The target was a DUF86 domain-containing protein from Flavobacteriales.

Target sequence: MKHNLGNLERINHILDAIEKIEIITENISMETFNSNMEKYLSVERLLEIIGEAANHISEEVLYDEDNSTPWKLIIGLRNILSHEYFRVDSKTIYQLATKDIVPLKKEILRIKNKLENN

Starting nanobody, numbered sequentially along the chain: EVQLVESGGGVVQPGGSLRLSCAASGFTDEALAVYWYRQAAGIERELIASIILEDSTSYVDSVKGRFTISRDNSENTMYLQMNSLRAEDTGLYYCAAVYLITPDSNEEYWGQGTLVTVSS

Co-folded model of the target and the binder:
């Protein structure tokens, strides 16, 4: 149980970041998003937070089942956003935020429920 | 032992089409990002298209609407469909792919390039 306190904290950081991304992108077009620097910079930082938090969740928790959730890719995305930001434009940020985080939310909620009900 | 190999270049008339392929071999994971660059003679390599994760794509204005980047992870192959080719599209086309190596480090691999010549 104590070994999972750090994992649960990071899981909650991921959920919090995803929920903030959902609020920022709710009912907003790509065109409007791309013209709003506060929104796309905020979402970019939130995506970095997701990757960083995922990187600190233990492997036995994060990979407890063999499924298609791309945690390695999300961790690698954080490395791109931190060090190669010029390769990622605001349209790409919008697409990542509205498409690629959807399966992550489902999986992180499953993991959270498993840890809380264990 | 890991490598990227481009193919599909050639000589084509203006207005024609080509499909470039980039085959990845020796990698155990899928690429997290794929980039296509082109290099005309005497000019620096230009990033022209990107796909990050599954389908988050971006293009420079000069190719937007004419070129389409895609990937097939089951075949470990990345593509650039080039339509409505123009003389200024002539050059060497490189694929680059980024892989997660450790949790804190990515590594980028490059192909040797495939030549596209658009001439009337």
């Amino acid at each position: 149980m104590k070994h999972n306190l750090g994992n649960l904290e990071r899981i909650n950081h991921i959920l919090d970041a995803i929920e903030k991304i959902e609020i920022i992108t709710e009912n907003i077009s790509m065109e409007t998003f791309n013209s709003n620097m506060e929104k796309y910079l905020s979402v970019e930082r939130l995506l970095e937070i997701i990757g960083e938090a995922a990187n600190h969740i233990s492997e036995e928790v994060l990979y407890d089942e063999d499924n298609s959730t791309p945690w390695k890719l999300i961790i690698g995305l954080r490395n791109i956003l931190s060090h190669e930001y010029f390769r990622v434009d605001s349209k790409t940020i919008y697409q990542l935020a509205t498409k690629d985080i959807v399966p992550l939310k489902k999986e992180i909620l499953r993991i959270k429920n498993k840890l809380e009900n264990n | 032992e890991v490598q990227l190999v481009e193919s599909g270049g050639g000589v084509v008339q203006p207005g024609g089409s080509l499909r470039l392929s980039c085959a990845a071999s020796g990698f155990t994971d899928e690429a997290l990002a794929v980039y296509w660059y082109r290099q005309a003679a005497g000019i620096e390599r230009e990033l022209i298209a990107s796909i990050i994760l599954e389908d988050s794509t971006s293009y420079v204005d000069s190719v937007k609407g004419r070129f389409t980047i895609s990937r097939d992870n089951s075949e470990n192959t990345m593509y650039l469909q080039m339509n409505s080719l123009r003389a200024e599209d002539t050059g060497l086309y490189y694929c680059a792919a980024v892989y997660l190596i450790t949790p804190d480090s990515n590594e980028e691999y490059w192909g040797q390039g495939t030549l596209v010549t658009v001439s009337s």

Every structure and binding outcome here was a computer prediction, not a measurement.

The first round made the substitution D55->S in the binder's CDR2, and it was predicted to be helpful. The aspartate had formed a salt bridge with target K99, but it also sat near the negative charge of target D100. Serine only grazed this patch, and binder D104 lost a hydrogen bond to target N55. Relief from the repulsion may have outweighed these losses. The S55 design became the incumbent, the running best on which the next round was built.

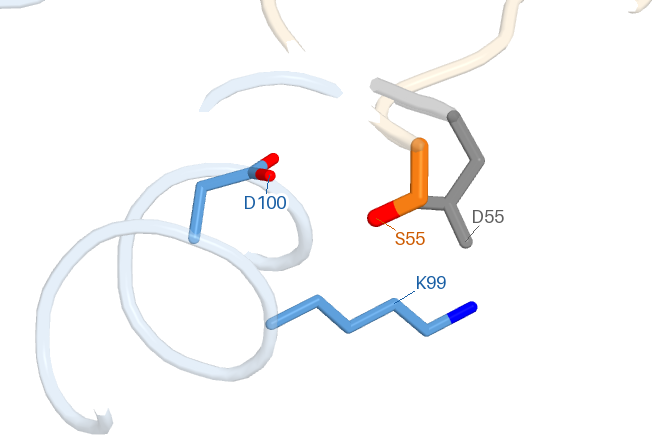
D55->S beside target K99 and D100, with the old side chain in gray, the new one in orange and target residues in blue. Throughout, dashed lines are the polar contacts of just the one model drawn; the text counts only contacts that most of the models share.

Round two tried L100->D in CDR3, which the prediction marked as very harmful. Leucine had rested against target K72 and I75, and with aspartate the binder could not be placed reliably. A short, charged side chain was probably a poor substitute for that nonpolar contact, even with a lysine nearby.

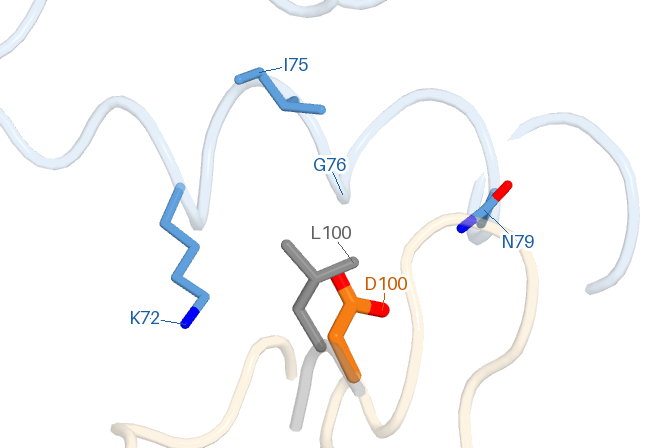
L100->D with target K72, I75, G76 and N79.

E108->P, further along CDR3, was also predicted to do great harm. The glutamate had made a salt bridge with target R87, and the proline variant had no convincing bound arrangement. Proline removes the charge and constrains the backbone at once, so either effect could have been responsible.

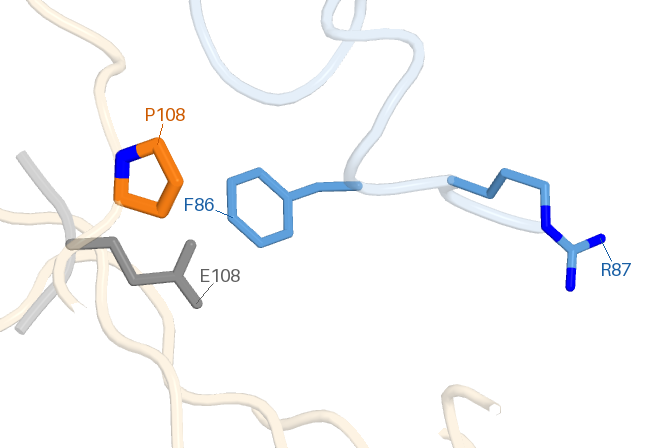
E108->P near target F86 and R87.

In round four, the CDR3 substitution N106->L was predicted to be harmful. Asparagine had hydrogen-bonded to the backbone of target G76 and to target N79, while also lying against N79. Leucine touched N79 and I80, and binder L100 gained contact with target G76, but the added packing apparently did not repay the lost hydrogen bonds.

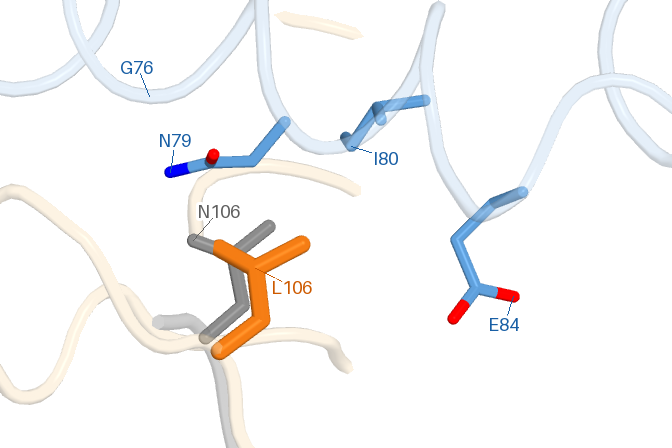
N106->L among target G76, N79, I80 and E84.

Next came E30->P in CDR1, a helpful change by the prediction. Where glutamate had merely brushed target L73, proline settled against target T69, and binder L53 picked up contact with target L77. The ring may have offered a compact packing surface while steadying the loop. P30 joined S55 in the incumbent.

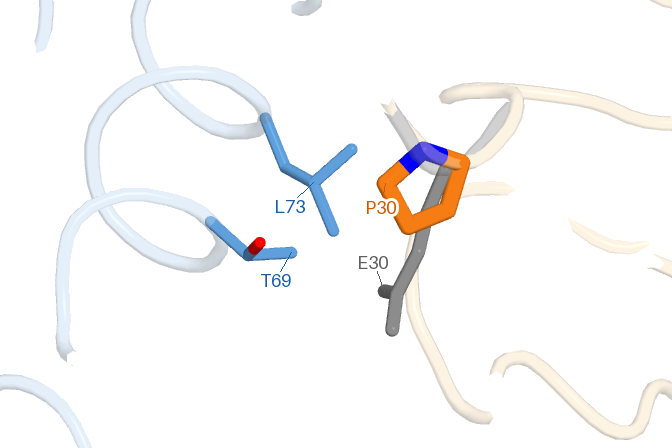
E30->P alongside target T69 and L73.

Round six, D104->N in CDR3, came out as strongly harmful to predicted binding. The aspartate's salt bridge with target R78 gave way to faint contact with R78 and N79. Binder L100 also lost target I75, although binder I52 gained target V88. Because asparagine is nearly the same shape as aspartate, the missing negative charge was the likeliest cause.

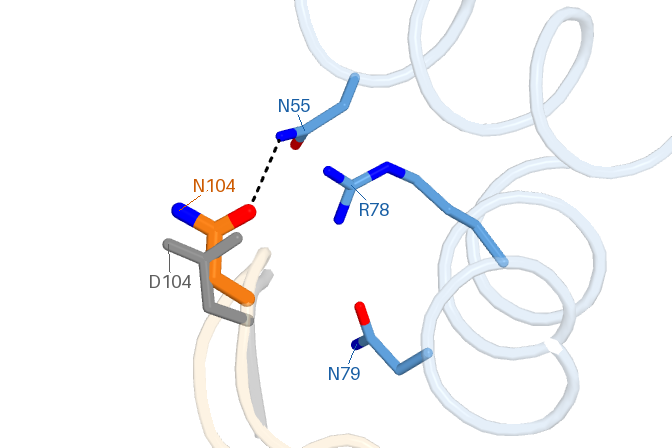
D104->N with target N55, R78 and N79.

With L100->Q in CDR3, the predicted harm was again severe. In place of a complex with leucine against target K72 and I75, there was no trustworthy binding geometry. Glutamine is neutral, so the earlier aspartate result was probably about more than charge: both polar replacements pointed to a need for a hydrophobic side chain.

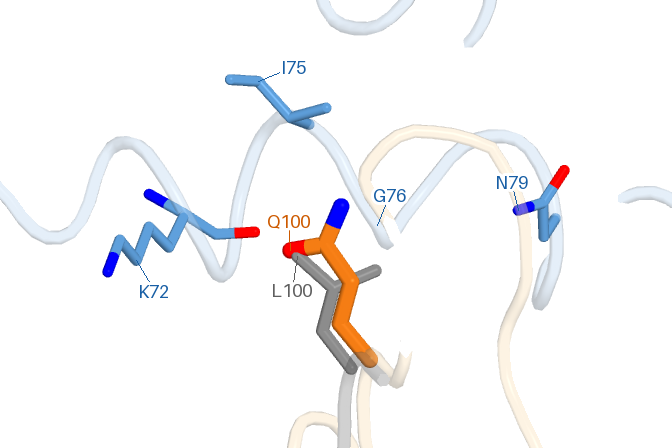
L100->Q facing target K72, I75, G76 and N79.

The eighth round, N106->S in CDR3, was computed to be harmful. Serine kept only a light touch on target N79, without asparagine's hydrogen bonds. Binder L100 traded target K72 and I75 for G76, while binder I52 and S55 gained contact with target I80 and K99, respectively. Although polar, serine was probably too short to reach the amide's partners.

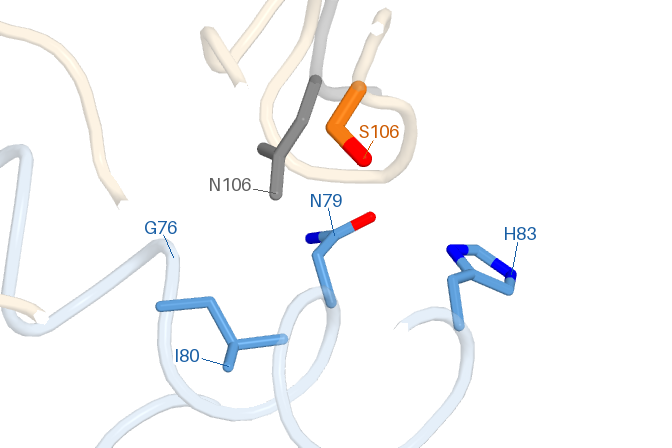
N106->S near target G76, N79, I80 and H83.

Round nine made S56->G in CDR2 and was predicted to help. Serine had lain against target Q95 and L96 and hydrogen-bonded to D100 and the L96 backbone, whereas glycine hardly engaged them. Its neighbours gained, however: binder I52 met target T92, S55 met target K99, and T57 added a hydrogen bond to target Q95. Removing the side chain may have let the whole loop seat better. G56 was carried forward.

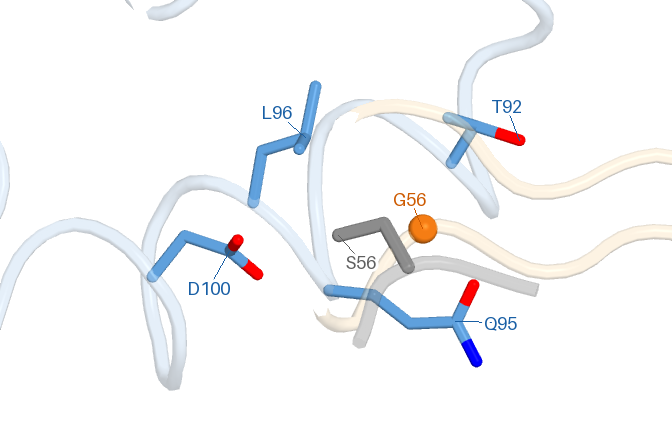
S56->G with target T92, Q95, L96 and D100.

At the same position, G56->Y was judged very harmful in the prediction. Tyrosine pressed against target T92, Q95, L96 and D100 and hydrogen-bonded to D100. Meanwhile binder L53 lost target L77, S55 lost its packing against target K99, and E54 lost a backbone hydrogen bond to target D100. The bulky ring seemed to make its own contacts at the expense of the surrounding loop.

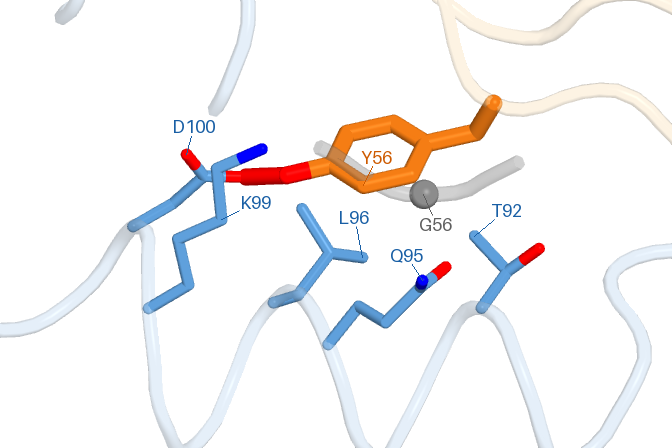
G56->Y beside target T92, Q95, L96, K99 and D100.

One residue along, T57->Y was predicted to be harmless, with no clear benefit. The backbone hydrogen bond to target Q95 survived, while the side-chain bond disappeared. Elsewhere, binder I52 reached target V88, L53 reached target I74, and D104 bonded to target N55. These changes may have roughly cancelled, and the incumbent kept T57.

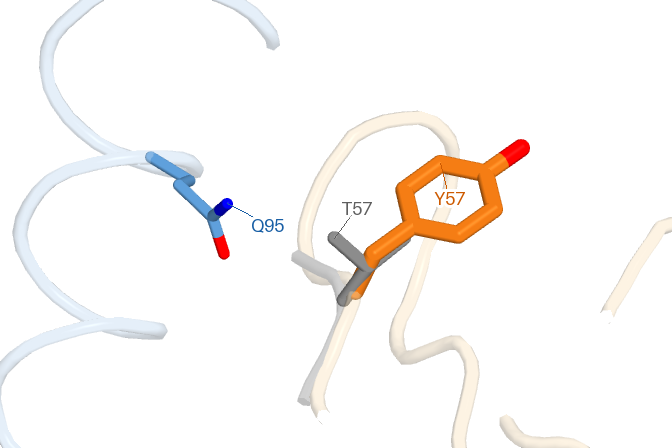
T57->Y next to target Q95.

Round twelve's S55->Y, also in CDR2, had a harmful predicted effect. In the incumbent, serine by now lay against target K99 and hydrogen-bonded to target D100 through both backbone and side chain. Tyrosine packed against K99 and D100 but kept only the backbone bond. Binder I52 and T57 gained contacts, yet target R87 lost its packing with binder Y35 and its salt bridge with E108. The larger residue may have shifted the binder enough to disturb a distant part of the interface.

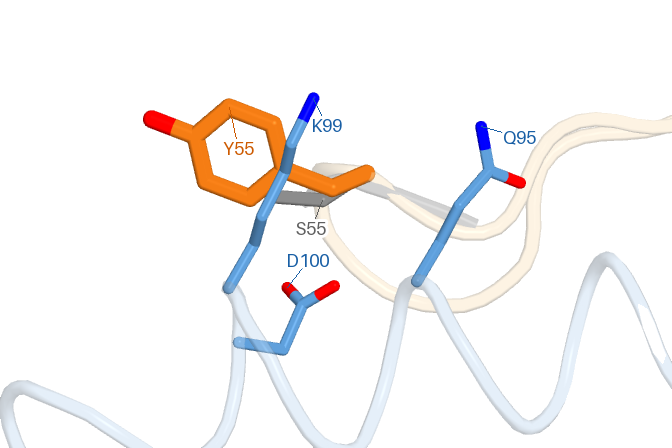
S55->Y with target Q95, K99 and D100.

Back in CDR3, N106->V was predicted to be harmful. Valine still touched target N79 but could not make asparagine's hydrogen bonds to N79 and the G76 backbone, and binder L100 lost target I75. Together with leucine and serine, this suggested that the position needed both the reach and the polarity of the amide.

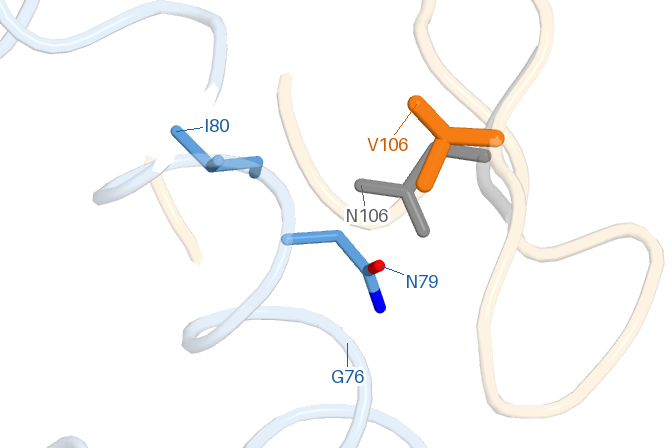
N106->V against target G76, N79 and I80.

Round fourteen put P103->R into CDR3 and left predicted binding essentially unchanged. Proline's backbone hydrogen bond to target N79 was replaced by arginine's bonds to the backbones of target N55 and I57, plus further bonding and packing with N55. Binder I52 and D104 gained contacts too. These additions did not explain the flat result, though losing proline's rigidity might have offset them. P103 stayed.

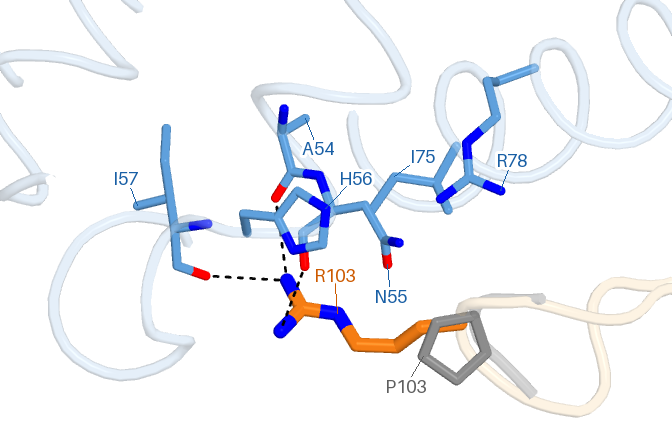
P103->R near target N55, I57, I75 and R78.

D29->F in CDR1 was harmless in the prediction, but no improvement. Aspartate had both packed against target K72 and formed a salt bridge with it, and phenylalanine kept just the packing. An aromatic ring along the lysine may have been a fair exchange for the charge pair. The incumbent retained D29.

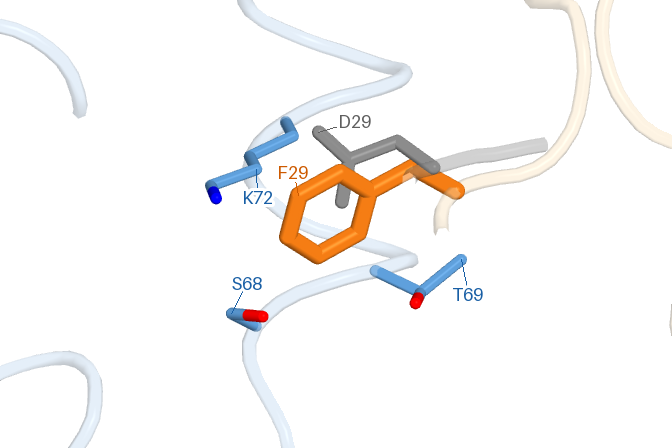
D29->F beside target S68, T69 and K72.

Round sixteen tried P103->E in CDR3, and harm was predicted. Glutamate lay against target N55, giving up the backbone bond to target N79 without forming the hydrogen bonds that arginine had. It plausibly paid the same price for replacing proline and received less in return.

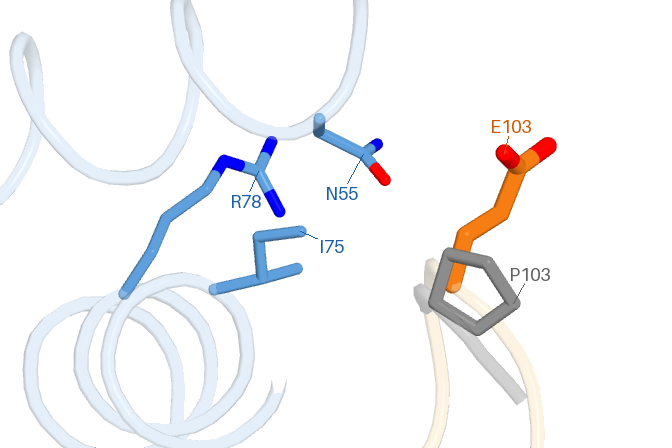
P103->E with target N55, I75 and R78.

The CDR2 substitution I52->N was predicted to be highly harmful. Isoleucine had sat against target T92, and asparagine left the binder without a dependable placement. With target L77, V88 and L96 nearby, this largely nonpolar patch probably offered an amide little to replace its bonds with water.

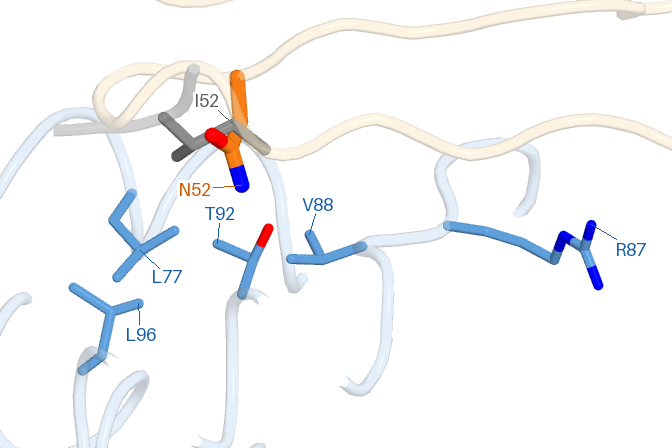
I52->N among target L77, R87, V88, T92 and L96.

In round eighteen, S55->R in CDR2 was harmful to modelled binding. Arginine packed against target K99 and D100 and kept the backbone bond to D100, but lost serine's side-chain bond and formed no salt bridge. Binder L32 and I52 gained packing, while P30, L53 and L100 lost contact with target T69, L77 and I75, respectively. Since aspartate, tyrosine and arginine had each fared worse than serine, a small neutral residue seemed the best fit here.

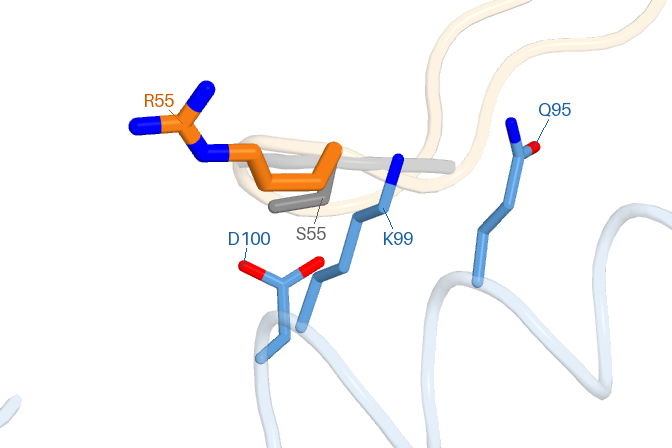
S55->R alongside target Q95, K99 and D100.

The best design overall was the incumbent from round nine, carrying E30->P, D55->S and S56->G. It was predicted to bind far better than the starting nanobody, with a confidently modelled interface.

Final sequence: EVQLVESGGGVVQPGGSLRLSCAASGFTDPALAVYWYRQAAGIERELIASIILESGTSYVDSVKGRFTISRDNSENTMYLQMNSLRAEDTGLYYCAAVYLITPDSNEEYWGQGTLVTVSS

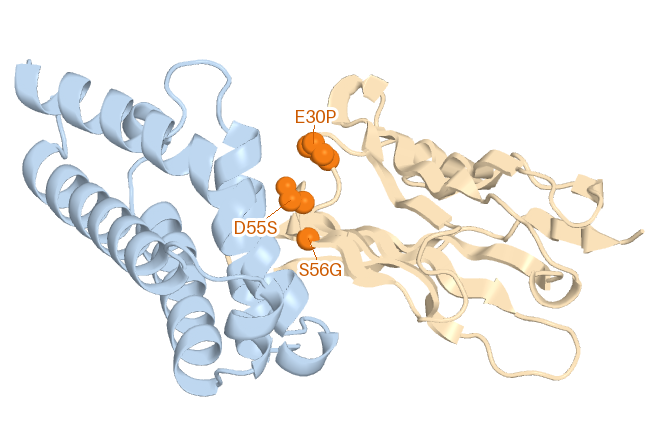
The whole final complex, with the target in pale blue, the binder in pale orange and the substitutions E30->P, D55->S and S56->G as orange spheres.

Against this largely helical site, the predictions favored hydrophobic side chains at binder I52, against target T92, and at L100, against target K72 and I75. They also favored acidic residues at binder 104 and 108, paired with target R78 and R87, and asparagine at 106, bonded to target N79 and the G76 backbone. Binder L32 and L53 added nonpolar packing around target L73, though neither was ever substituted.

Near target Q95, L96, K99 and D100, the predictions preferred small binder residues, with serine at 55 and glycine at 56. Proline suited position 30, beside target T69. There was some freedom at binder 29, 57 and 103, which tolerated phenylalanine, tyrosine and arginine, respectively.

The changes to avoid, by these predictions, were polar residues at binder 52 or 100, loss of the charge at 104, proline at 108, glutamate at 103, replacement of the amide at 106, and bulky side chains at 55 or 56, even when they made new contacts of their own.